# Reworking a nanobody against an Amycolatopsis anti-sigma factor antagonist, one trial at a time

The target is an anti-sigma factor antagonist from Amycolatopsis.

Target sequence: MIEGPPARVNFALELTSTGAATVLKAIGEIDASVSGELRDRLAAAIEAGAPVLADLSEVTFCDSTGLTALIHAHRAAVAAGTRFVLVTKQRAVLRPISLLGLAEILEIHPDVEAARTALG

Starting nanobody, numbered sequentially along the chain: QVQLVETGGGLVQAGGSLRLSCATSGFIFSNDVVGWYRQAPGKERELVASILAGGLTLYADSVKGRFTISRDNAKNTISLEMNSLKPDDTAVYYCNIYRFGGDEIDNWGQGTQVTVSS

The two are predicted to dock like this:
């Protein structure tokens, strides 16, 4: 029996399914200590074939390793022919994406409902 | 404050090549994101290429296979090798560095003009 939530104080990942899409919700801070897990979980969800929604609405920090994980997920989704979208209103995520010009690559919606509508 | 100086632009015929260079006055840290951007008249600045943590490179679809971004942190330089240039590549090209976890760097140099004639 796997015990309860991860030992990391500032980070949690939750996986759910809406039947039409896989939702991976990240909570807290994304840095080098957790970005590998995020990348692996996103890749697995994308390989399963349903659209994937990365819910980053409760992510309060995302560094270069976190952005790298999201870009790897985008590339995996393109290769697999599946949709990959992000959900967030957090400035900590939106500002580096905007400043680095990554909004041309990453599809971002303000909430899960808007993302579900876009996914169809 | 890090200063950014872009060089290497010019006028070139379609199919030609150019190599852009970006000199920085301060350190480029290994986890900084470095990139090249461009802005054509009347358009918004867009990403051309970047290098993220772990050496992951990103390229705009319009330049993929033709452009190569590189960085030399010891020499504080960022480069963009551009091959098979097209008239649509005409723009002012800018480099930039984005630093996480502290003061964000949100300043731009003067850029270097690339003009590709048909």
């Amino acid at each position: 029996m796997i015990e309860g939530p991860p030992a990391r104080v500032n980070f949690a990942l939750e996986l759910t399914s809406t039947g039409a899409a896989t939702v991976l919700k990240a909570i807290g801070e994304i840095d080098a200590s957790v970005s590998g897990e995020l990348r692996d979980r996103l890749a697995a969800a994308i390989e399963a074939g349903a659209p994937v929604l990365a819910d980053l609405s409760e992510v309060t920090f995302c560094d270069s390793t976190g952005l790298t994980a999201l870009i790897h997920a985008h590339r995996a989704a393109v290769a697999a022919g599946t949709r990959f979208v992000l959900v967030t209103k957090q400035r900590a995520v939106l500002r580096p994406i905007s400043l680095l010009g990554l909004a041309e690559i990453l599809e971002i919606h303000p909430d899960v409902e808007a993302a579900r509508t876009a996914l169809g | 404050q890090v200063q950014l100086v872009e060089t290497g632009g010019g006028l070139v015929q379609a199919g030609g090549s150019l190599r852009l260079s970006c000199a920085t006055s301060g350190f480029i840290f290994s986890n900084d994101v470095v990139g090249w951007y461009r802005q054509a008249p009347g358009k918004e600045r867009e990403l051309v290429a970047s290098i993220l943590a772990g050496g992951l490179t990103l390229y705009a679809d319009s330049v993929k296979g033709r452009f190569t971004i590189s960085r030399d942190n010891a020499k504080n330089t960022i480069s963009l090798e551009m091959n098979s240039l097209k008239p649509d590549d005409t723009a002012v090209y800018y480099c930039n560095i984005y630093r996480f976890g502290g003061d964000e760097i949100d300043n731009w140099g003067q850029g270097t003009q690339v003009t590709v004639s048909s």

No experimental measurements went into any of this: the structures and the binding effects are all computational predictions.

## The end of CDR3 and the middle of CDR2

Trial 1 is Asp106 to Pro, near the end of CDR3. With Asp106 to Pro in place, the binder appears to roughly match the parent, which stays as it was. Asp106 sits only loosely near the target's Arg95, and Pro106 has no lasting contact. The binder's neighboring Glu104 also loses its salt bridge with Arg95. Losing negative charge beside an arginine would normally look costly, so the contacts don't explain the even result.

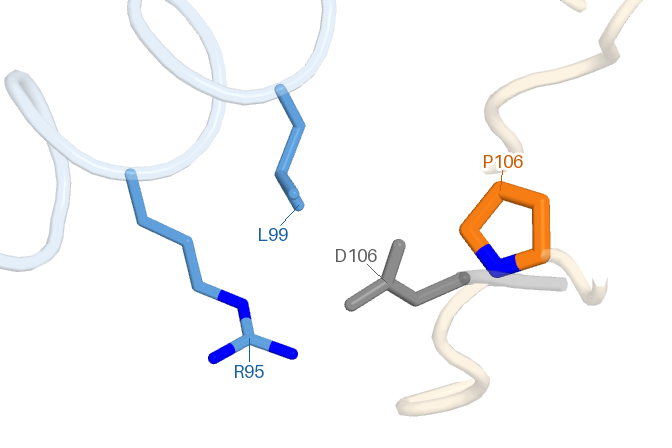
Close-up of Asp106 to Pro with the target's Arg95 and Leu99; here and in later close-ups the old side chain is gray, the new one orange and the target blue. The close-ups each come from a single predicted structure, whose polar contacts are dashed; only those that persist from model to model count as bonds in the text.

Trial 2 is Leu52 to Met, in CDR2. From what the model says, Leu52 to Met likely has little or no effect on binding, and the parent is kept. Leu52 rests against the target's Leu67; Met52 does the same and also reaches Ile71, while Ala53 next door loses Thr65. Both side chains are hydrophobic and similar in size, which probably accounts for the tie.

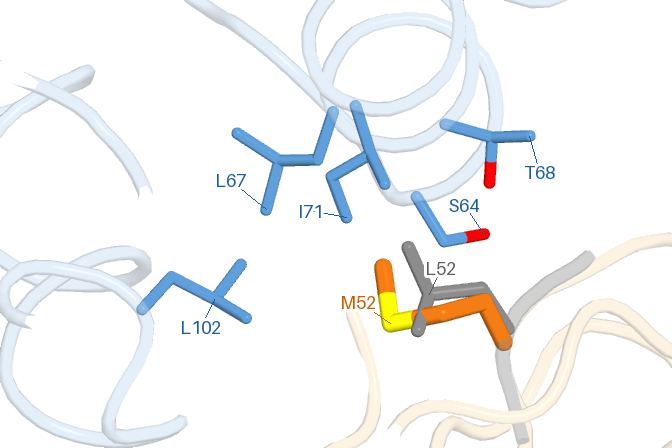
Close-up of Leu52 to Met with the target's Ser64, Leu67, Thr68, Ile71 and Leu102.

Trial 3 makes two mutations in CDR3, Phe100 to Thr and Ile105 to Phe. Given the pair, the variant is expected to surpass the parent in binding the target, so both are carried forward. Phe100 starts out against Cys62, Asp63, Ser64, Leu67 and Pro96. Thr100 touches only Phe61 and Asp63, but its side chain hydrogen-bonds to the backbone of Ser64. Ile105 has no lasting contact, whereas Phe105 lies against Leu99 and Leu100. A plausible reason is the new aromatic contact with those leucines, but this trial can't split the credit.

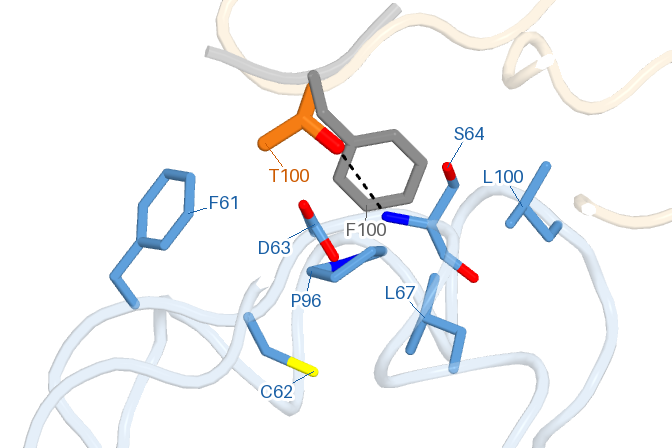
Close-up of Phe100 to Thr with the target's Phe61, Cys62, Asp63, Ser64, Leu67, Pro96 and Leu100.

Trial 4 pairs two CDR2 mutations, Ala53 to Ser and Leu58 to Ile. What is modeled here appears to leave binding to the target about where it was, and neither is kept. Ala53 touches Ser64 and Thr65, with a backbone hydrogen bond to Thr68. Ser53 keeps that bond and adds side-chain hydrogen bonds to Thr68 and to the backbone of Ser64, but loses Thr65. Ile58 touches the same Ile71 and Ile105 as Leu58 did, as expected from such similar side chains. Why the extra serine bonds bring no predicted gain isn't clear from the contacts.

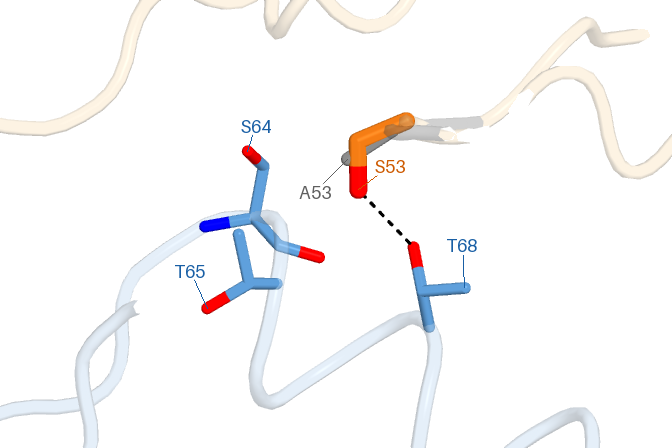
Close-up of Ala53 to Ser with the target's Ser64, Thr65 and Thr68.

## Position 98 in CDR3, position 52 in CDR2

Trial 5 is Tyr98 to Leu. With Tyr98 to Leu in place, the binder appears to underperform the parent by a wide margin, so it is dropped. Tyr98 touches the target's Pro96 and Leu100; Leu98 keeps Leu100, swaps Pro96 for Leu99, and has no aromatic ring. The missing ring is the likeliest reason, since leucine is still hydrophobic.

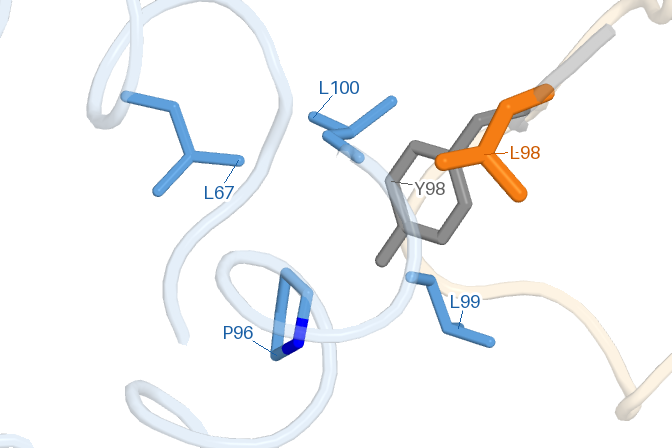
Close-up of Tyr98 to Leu with the target's Leu67, Pro96, Leu99 and Leu100.

Trial 6 is Leu52 to Ile. From what the model says, Leu52 to Ile likely diminishes binding, and the parent stands. The residue itself touches Thr68 and Ile71 both before and after. The changes are around it: Ala53 loses its backbone hydrogen bond to Thr68, and Leu56 loses Ile71 and His72, while the side chain of Tyr98 gains a hydrogen bond to the backbone of Cys62. The branched isoleucine may disturb its neighbors, but that is a tentative reading.

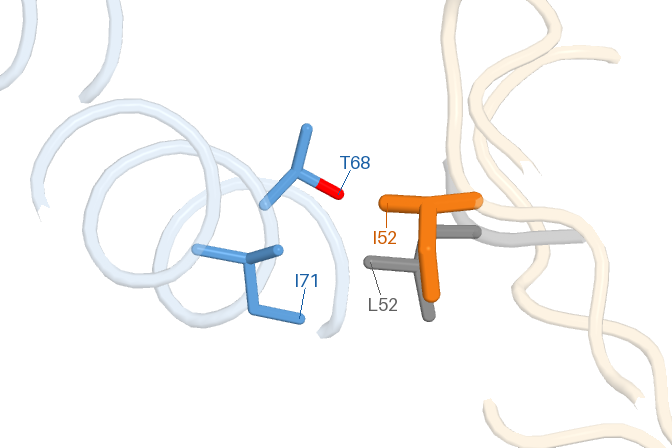
Close-up of Leu52 to Ile with the target's Thr68 and Ile71.

Trial 7 is Leu52 to Phe. Given Leu52 to Phe, the variant is expected to surpass the parent in binding the target, and Phe52 is carried forward. The pose shifts. Phe52 gives up Thr68, keeps Ile71 and reaches Leu100 and Leu102. Asn31 now touches Thr65, and Tyr98 touches Asp63 and hydrogen-bonds through its side chain to the backbone of Cys62. Ala53 pays for this, losing Ser64, Thr65 and its bond to Thr68. The larger hydrophobic ring, covering more of a greasy patch, is the probable reason.

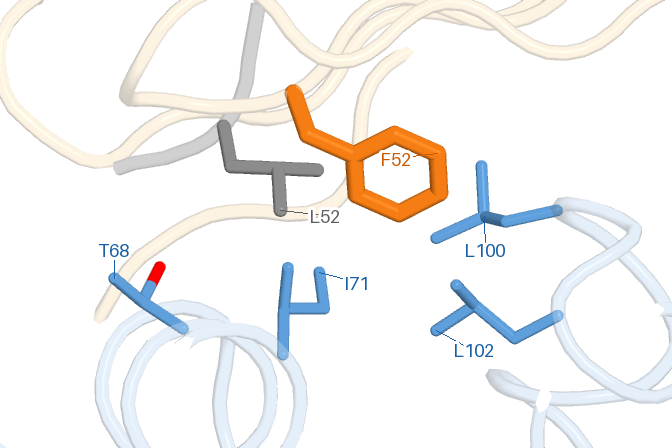
Close-up of Leu52 to Phe with the target's Thr68, Ile71, Leu100 and Leu102.

## Along CDR3: positions 102 and 98

Trial 8 is Gly102 to Ser. What is modeled in this case appears to enhance binding to the target, and Ser102 joins the parent. Gly102 is only marginally in contact with Phe61 and Asp63. Ser102 lies against Arg95 and forms a backbone hydrogen bond to it. Nearby, Arg99 gains a backbone hydrogen bond to Ser64, and Phe105 reaches Pro96. A small polar side chain beside a charged arginine is a reasonable fit, and may be part of the reason.

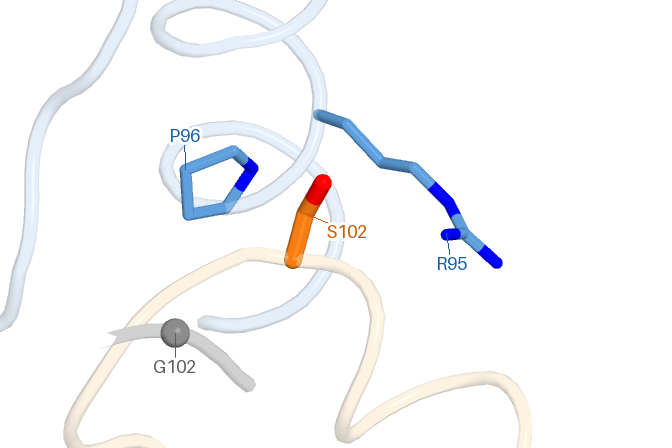
Close-up of Gly102 to Ser, the old binder laid onto the new pose, with the target's Arg95 and Pro96.

Trial 9 combines Asn31 to Ser in CDR1 with Tyr98 to Phe. With both in place, the binder appears to roughly match the parent, and neither is adopted. Ser31 keeps the backbone hydrogen bond to Ser64 but loses Thr65. Phe98 still touches Asp63, Ser64, Leu67, Pro96 and Leu100, without tyrosine's side-chain bond to the backbone of Cys62. Keeping the aromatic contacts probably limits the damage, though the pair hides what each mutation does.

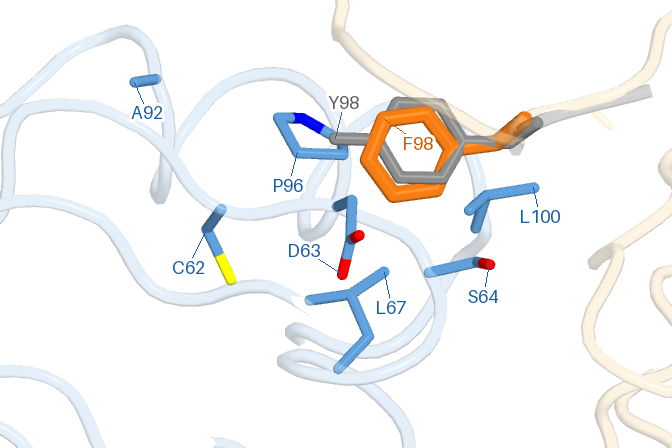
Close-up of Tyr98 to Phe with the target's Cys62, Asp63, Ser64, Leu67, Ala92, Pro96 and Leu100.

Trial 10 sets Phe52 back to Leu, together with Tyr98 to Phe. From what the model says, the pair likely diminishes binding, and by a lot; the parent stays. The pose shifts. Leu52 returns to Thr68 and Ile71, losing Leu100 and Leu102. Phe98 loses Cys62 and Asp63 but keeps its other contacts. The smaller side chain at 52 covers less hydrophobic surface, a likely contributor, but the two mutations aren't separated here.

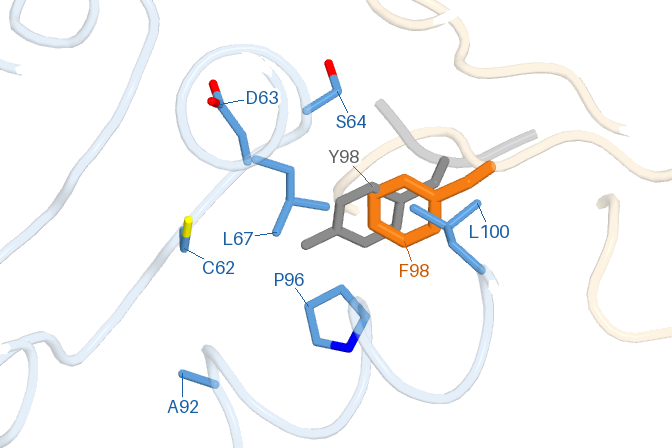
Close-up of Tyr98 to Phe with the target's Cys62, Asp63, Ser64, Leu67, Ala92, Pro96 and Leu100.

Trial 11 is Tyr98 to His. Given Tyr98 to His, the variant is expected to fall far short of the parent in binding the target, and it is rejected. The pose shifts, and His98 touches only Leu100. Tyr37, in the framework, loses both its contact with Leu99 and its side-chain hydrogen bond to that residue's backbone. New contacts from Leu56 and Thr57 to Arg75 don't appear to compensate. Histidine is smaller and more polar than tyrosine, so it probably suits Leu67, Pro96 and Leu100 less well.

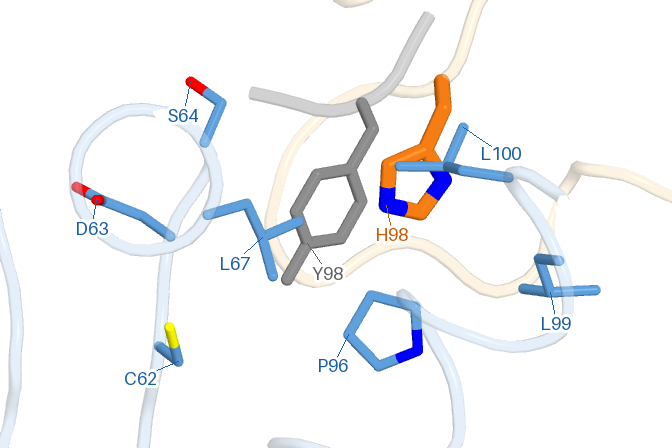
Close-up of Tyr98 to His with the target's Cys62, Asp63, Ser64, Leu67, Pro96, Leu99 and Leu100.

Trial 12 is Tyr98 to Phe on its own. What is modeled in this case appears to impair binding to the target, and Tyr98 stays. Phe98 keeps every contact of the tyrosine ring but not the hydrogen bond to the backbone of Cys62, and Phe105 lets go of Pro96. The missing hydroxyl is the simplest explanation. It also suggests that Asn31 to Ser offset some of the loss in trial 9, though the contacts don't show how.

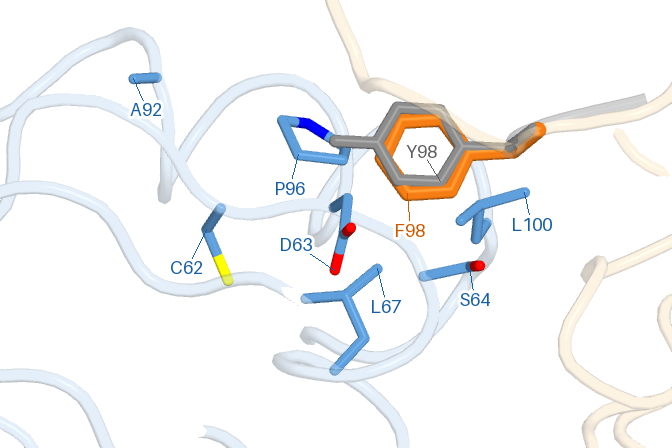
Close-up of Tyr98 to Phe with the target's Cys62, Asp63, Ser64, Leu67, Ala92, Pro96 and Leu100.

## The flanks: positions 59, 105, 53 and 58

Trial 13 joins Tyr59 to Phe in CDR2 with Phe105 to Asn in CDR3. With both in place, the binder appears to underperform the parent, which is retained. Tyr59 has only a marginal contact with the target's Glu104, and Phe59 has none. Phe105 touches Pro96, Leu99 and Leu100; Asn105 is left with a faint contact to Leu99, and the pose shifts. Putting a small polar side chain on a hydrophobic patch is the likelier cost, but the pair was not separated.

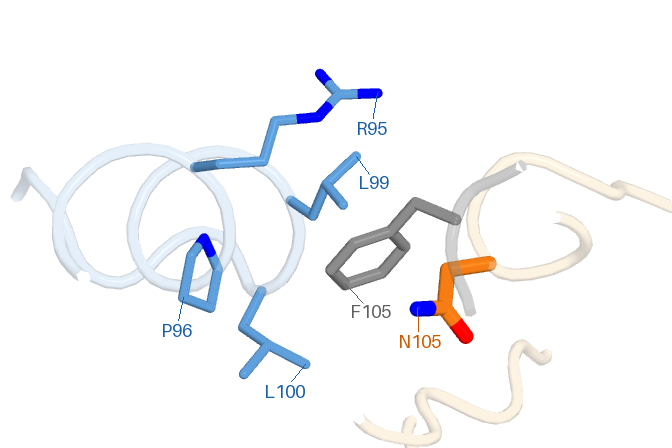
Close-up of Phe105 to Asn with the target's Arg95, Pro96, Leu99 and Leu100.

Trial 14 pairs Ala53 to Ser with Leu58 to Tyr, both in CDR2. From what the model says, the pair likely diminishes binding, and neither is kept. Ser53 makes firmer contact with Thr68 than Ala53 did. Tyr58 keeps Gly101 but trades Leu102 for the target's Glu104, while Tyr37 loses Leu99 and Phe105 loses Pro96. Giving up leucine-to-leucine contact for an acidic neighbor may be part of the cost.

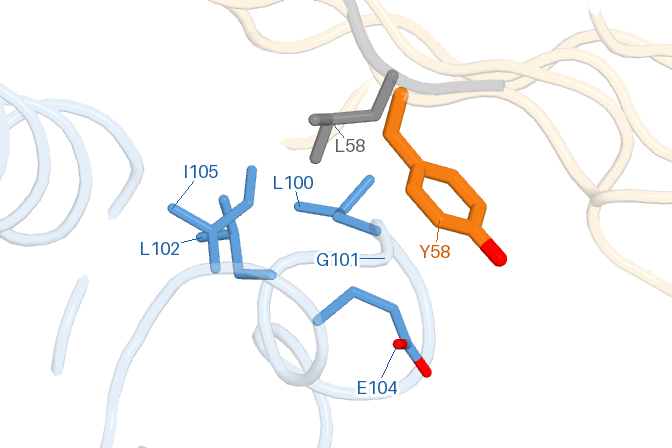
Close-up of Leu58 to Tyr with the target's Leu100, Gly101, Leu102, Glu104 and Ile105.

## CDR1 position 33 and its neighbors

Trial 15 combines Val33 to His in CDR1 with Tyr98 to Phe. Given the pair, the variant is expected to surpass the parent in binding the target, so both are carried forward. Val33 touches only Leu100. His33 touches Ser64, Leu67, Thr68 and Leu100, and its side chain hydrogen-bonds to Thr68 and to the backbone of Ser64. Phe98 again loses the Cys62 bond and keeps the rest. Since Tyr98 to Phe alone was predicted to be worse on this same parent, the gain points to His33, at least alongside Phe98. Its polar ring, able to hydrogen-bond where valine cannot, is the probable reason.

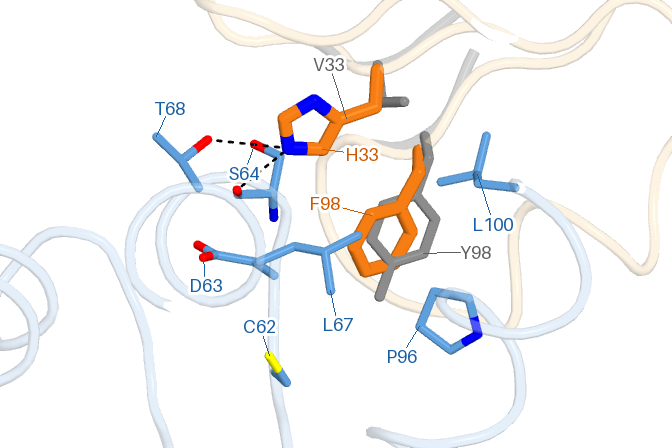
Close-up of Tyr98 to Phe and Val33 to His with the target's Cys62, Asp63, Ser64, Leu67, Thr68, Pro96 and Leu100.

Trial 16 is Phe98 to Asn. What is modeled in this case appears to impair binding to the target, and Phe98 stays. The pose shifts, and Asn98 touches only Leu99. His33 loses both side-chain hydrogen bonds, while Asn31 gains one to Asp63. A small polar residue probably can't replace the ring against Leu67, Pro96 and Leu100.

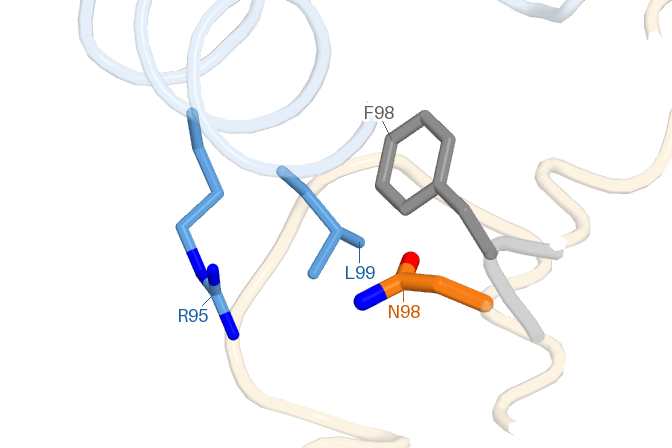
Close-up of Phe98 to Asn, the old binder laid onto the new pose, with the target's Arg95 and Leu99.

Trial 17 pairs Phe52 to Trp with Thr100 to Lys. With both in place, the binder appears to underperform the parent by a wide margin, and both are discarded. Trp52 keeps all the contacts of Phe52, adds Leu67 and hydrogen-bonds through its side chain to the backbone of Leu100. Lys100 touches Thr65 and forms a backbone hydrogen bond to Ser64, while Arg99 loses its own. On contacts alone this looks respectable, so they don't explain the drop or say which mutation causes it.

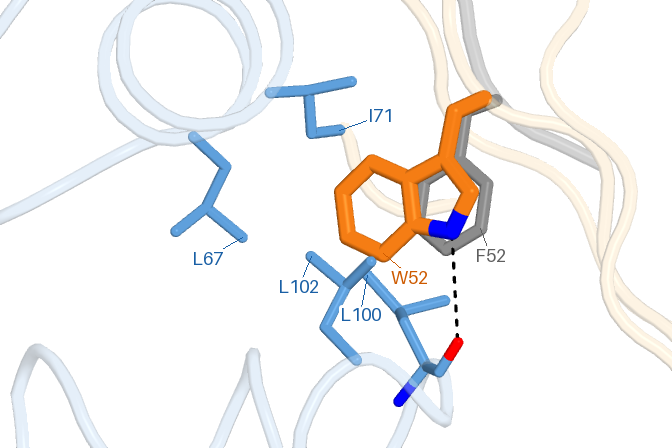
Close-up of Phe52 to Trp with the target's Leu67, Ile71, Leu100 and Leu102.

Trial 18 is His33 to Trp. From what the model says, His33 to Trp likely diminishes binding severely, and His33 stays. Trp33 keeps the hydrogen bond to Thr68 and adds Ile71 and Leu102, but loses the bond to the backbone of Ser64. Phe52 loses Leu100 and Leu102. The bulky tryptophan may be crowding Phe52 off its patch.

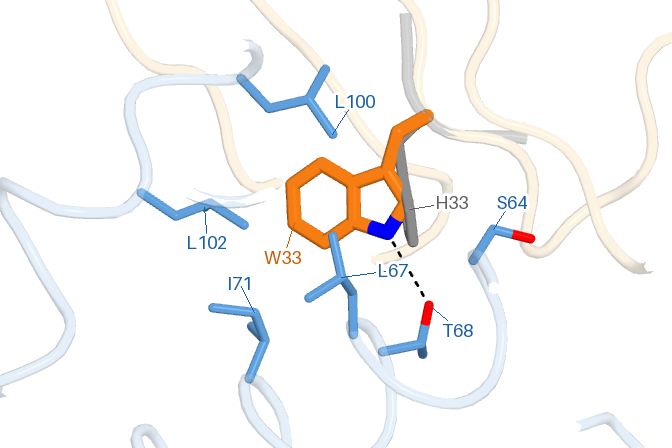
Close-up of His33 to Trp with the target's Ser64, Leu67, Thr68, Ile71, Leu100 and Leu102.

Trial 19 is Thr100 to Phe. Given Thr100 to Phe, the variant is expected to fall far short of the parent in binding the target, and Thr100 stays. Phe100 gains Ser64, Leu67, Pro96 and Leu100, but the pose shifts: Asn31 loses its backbone bond to Ser64, and His33 loses its side-chain bond to that residue's backbone. The larger ring probably takes up space that the better arrangement needs.

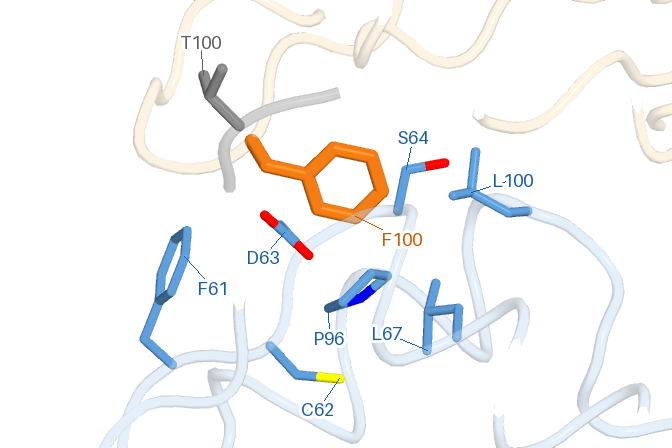
Close-up of Thr100 to Phe with the target's Phe61, Cys62, Asp63, Ser64, Leu67, Pro96 and Leu100.

## The whole interface

The best design overall is the one from trial 15, predicted to bind far better than the start. It carries Val33 to His, Leu52 to Phe, Tyr98 to Phe, Phe100 to Thr, Gly102 to Ser and Ile105 to Phe.

Final sequence: QVQLVETGGGLVQAGGSLRLSCATSGFIFSNDHVGWYRQAPGKERELVASIFAGGLTLYADSVKGRFTISRDNAKNTISLEMNSLKPDDTAVYYCNIFRTGSDEFDNWGQGTQVTVSS

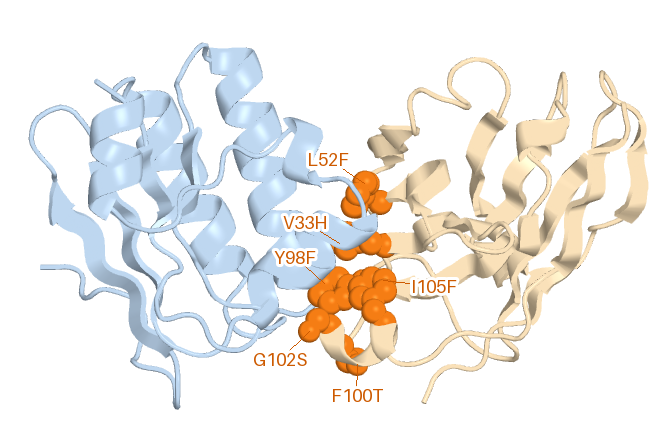
The whole final complex, target pale blue and binder pale orange, with the side chains that differ from the start as orange spheres.

What this target wants, as far as the predictions go, is aromatic side chains on its hydrophobic surface and modest polar ones around Ser64, Thr68 and Arg95.

Position 52 favors Phe, against Ile71, Leu100 and Leu102. Leu, Met and Ile do no better, and Trp failed only in company with Lys100, so it remains unsettled.

Position 98 needs a large aromatic side chain against Leu67, Pro96 and Leu100. Tyr beats Phe when His33 is absent; Tyr with His33 is untested, which makes it an obvious next trial. Leu, His and Asn are all predicted to lose ground.

Position 33 favors His, which hydrogen-bonds to Thr68 and the backbone of Ser64. Trp is predicted to be much too large. Position 100 favors small Thr over Phe in the final design, even though Phe makes more contacts.

Position 105 seems to want Phe against Pro96, Leu99 and Leu100, and position 102 favors Ser over Gly beside Arg95. The evidence at 105 comes only from paired mutations. At 58, Leu or Ile looks safer than Tyr, with the same caveat.

The mistakes to avoid are small polar residues at 98 and probably 105, and extra bulk at 33 or 100. More contacts did not reliably mean better predicted binding; keeping the whole pose intact seems to matter more.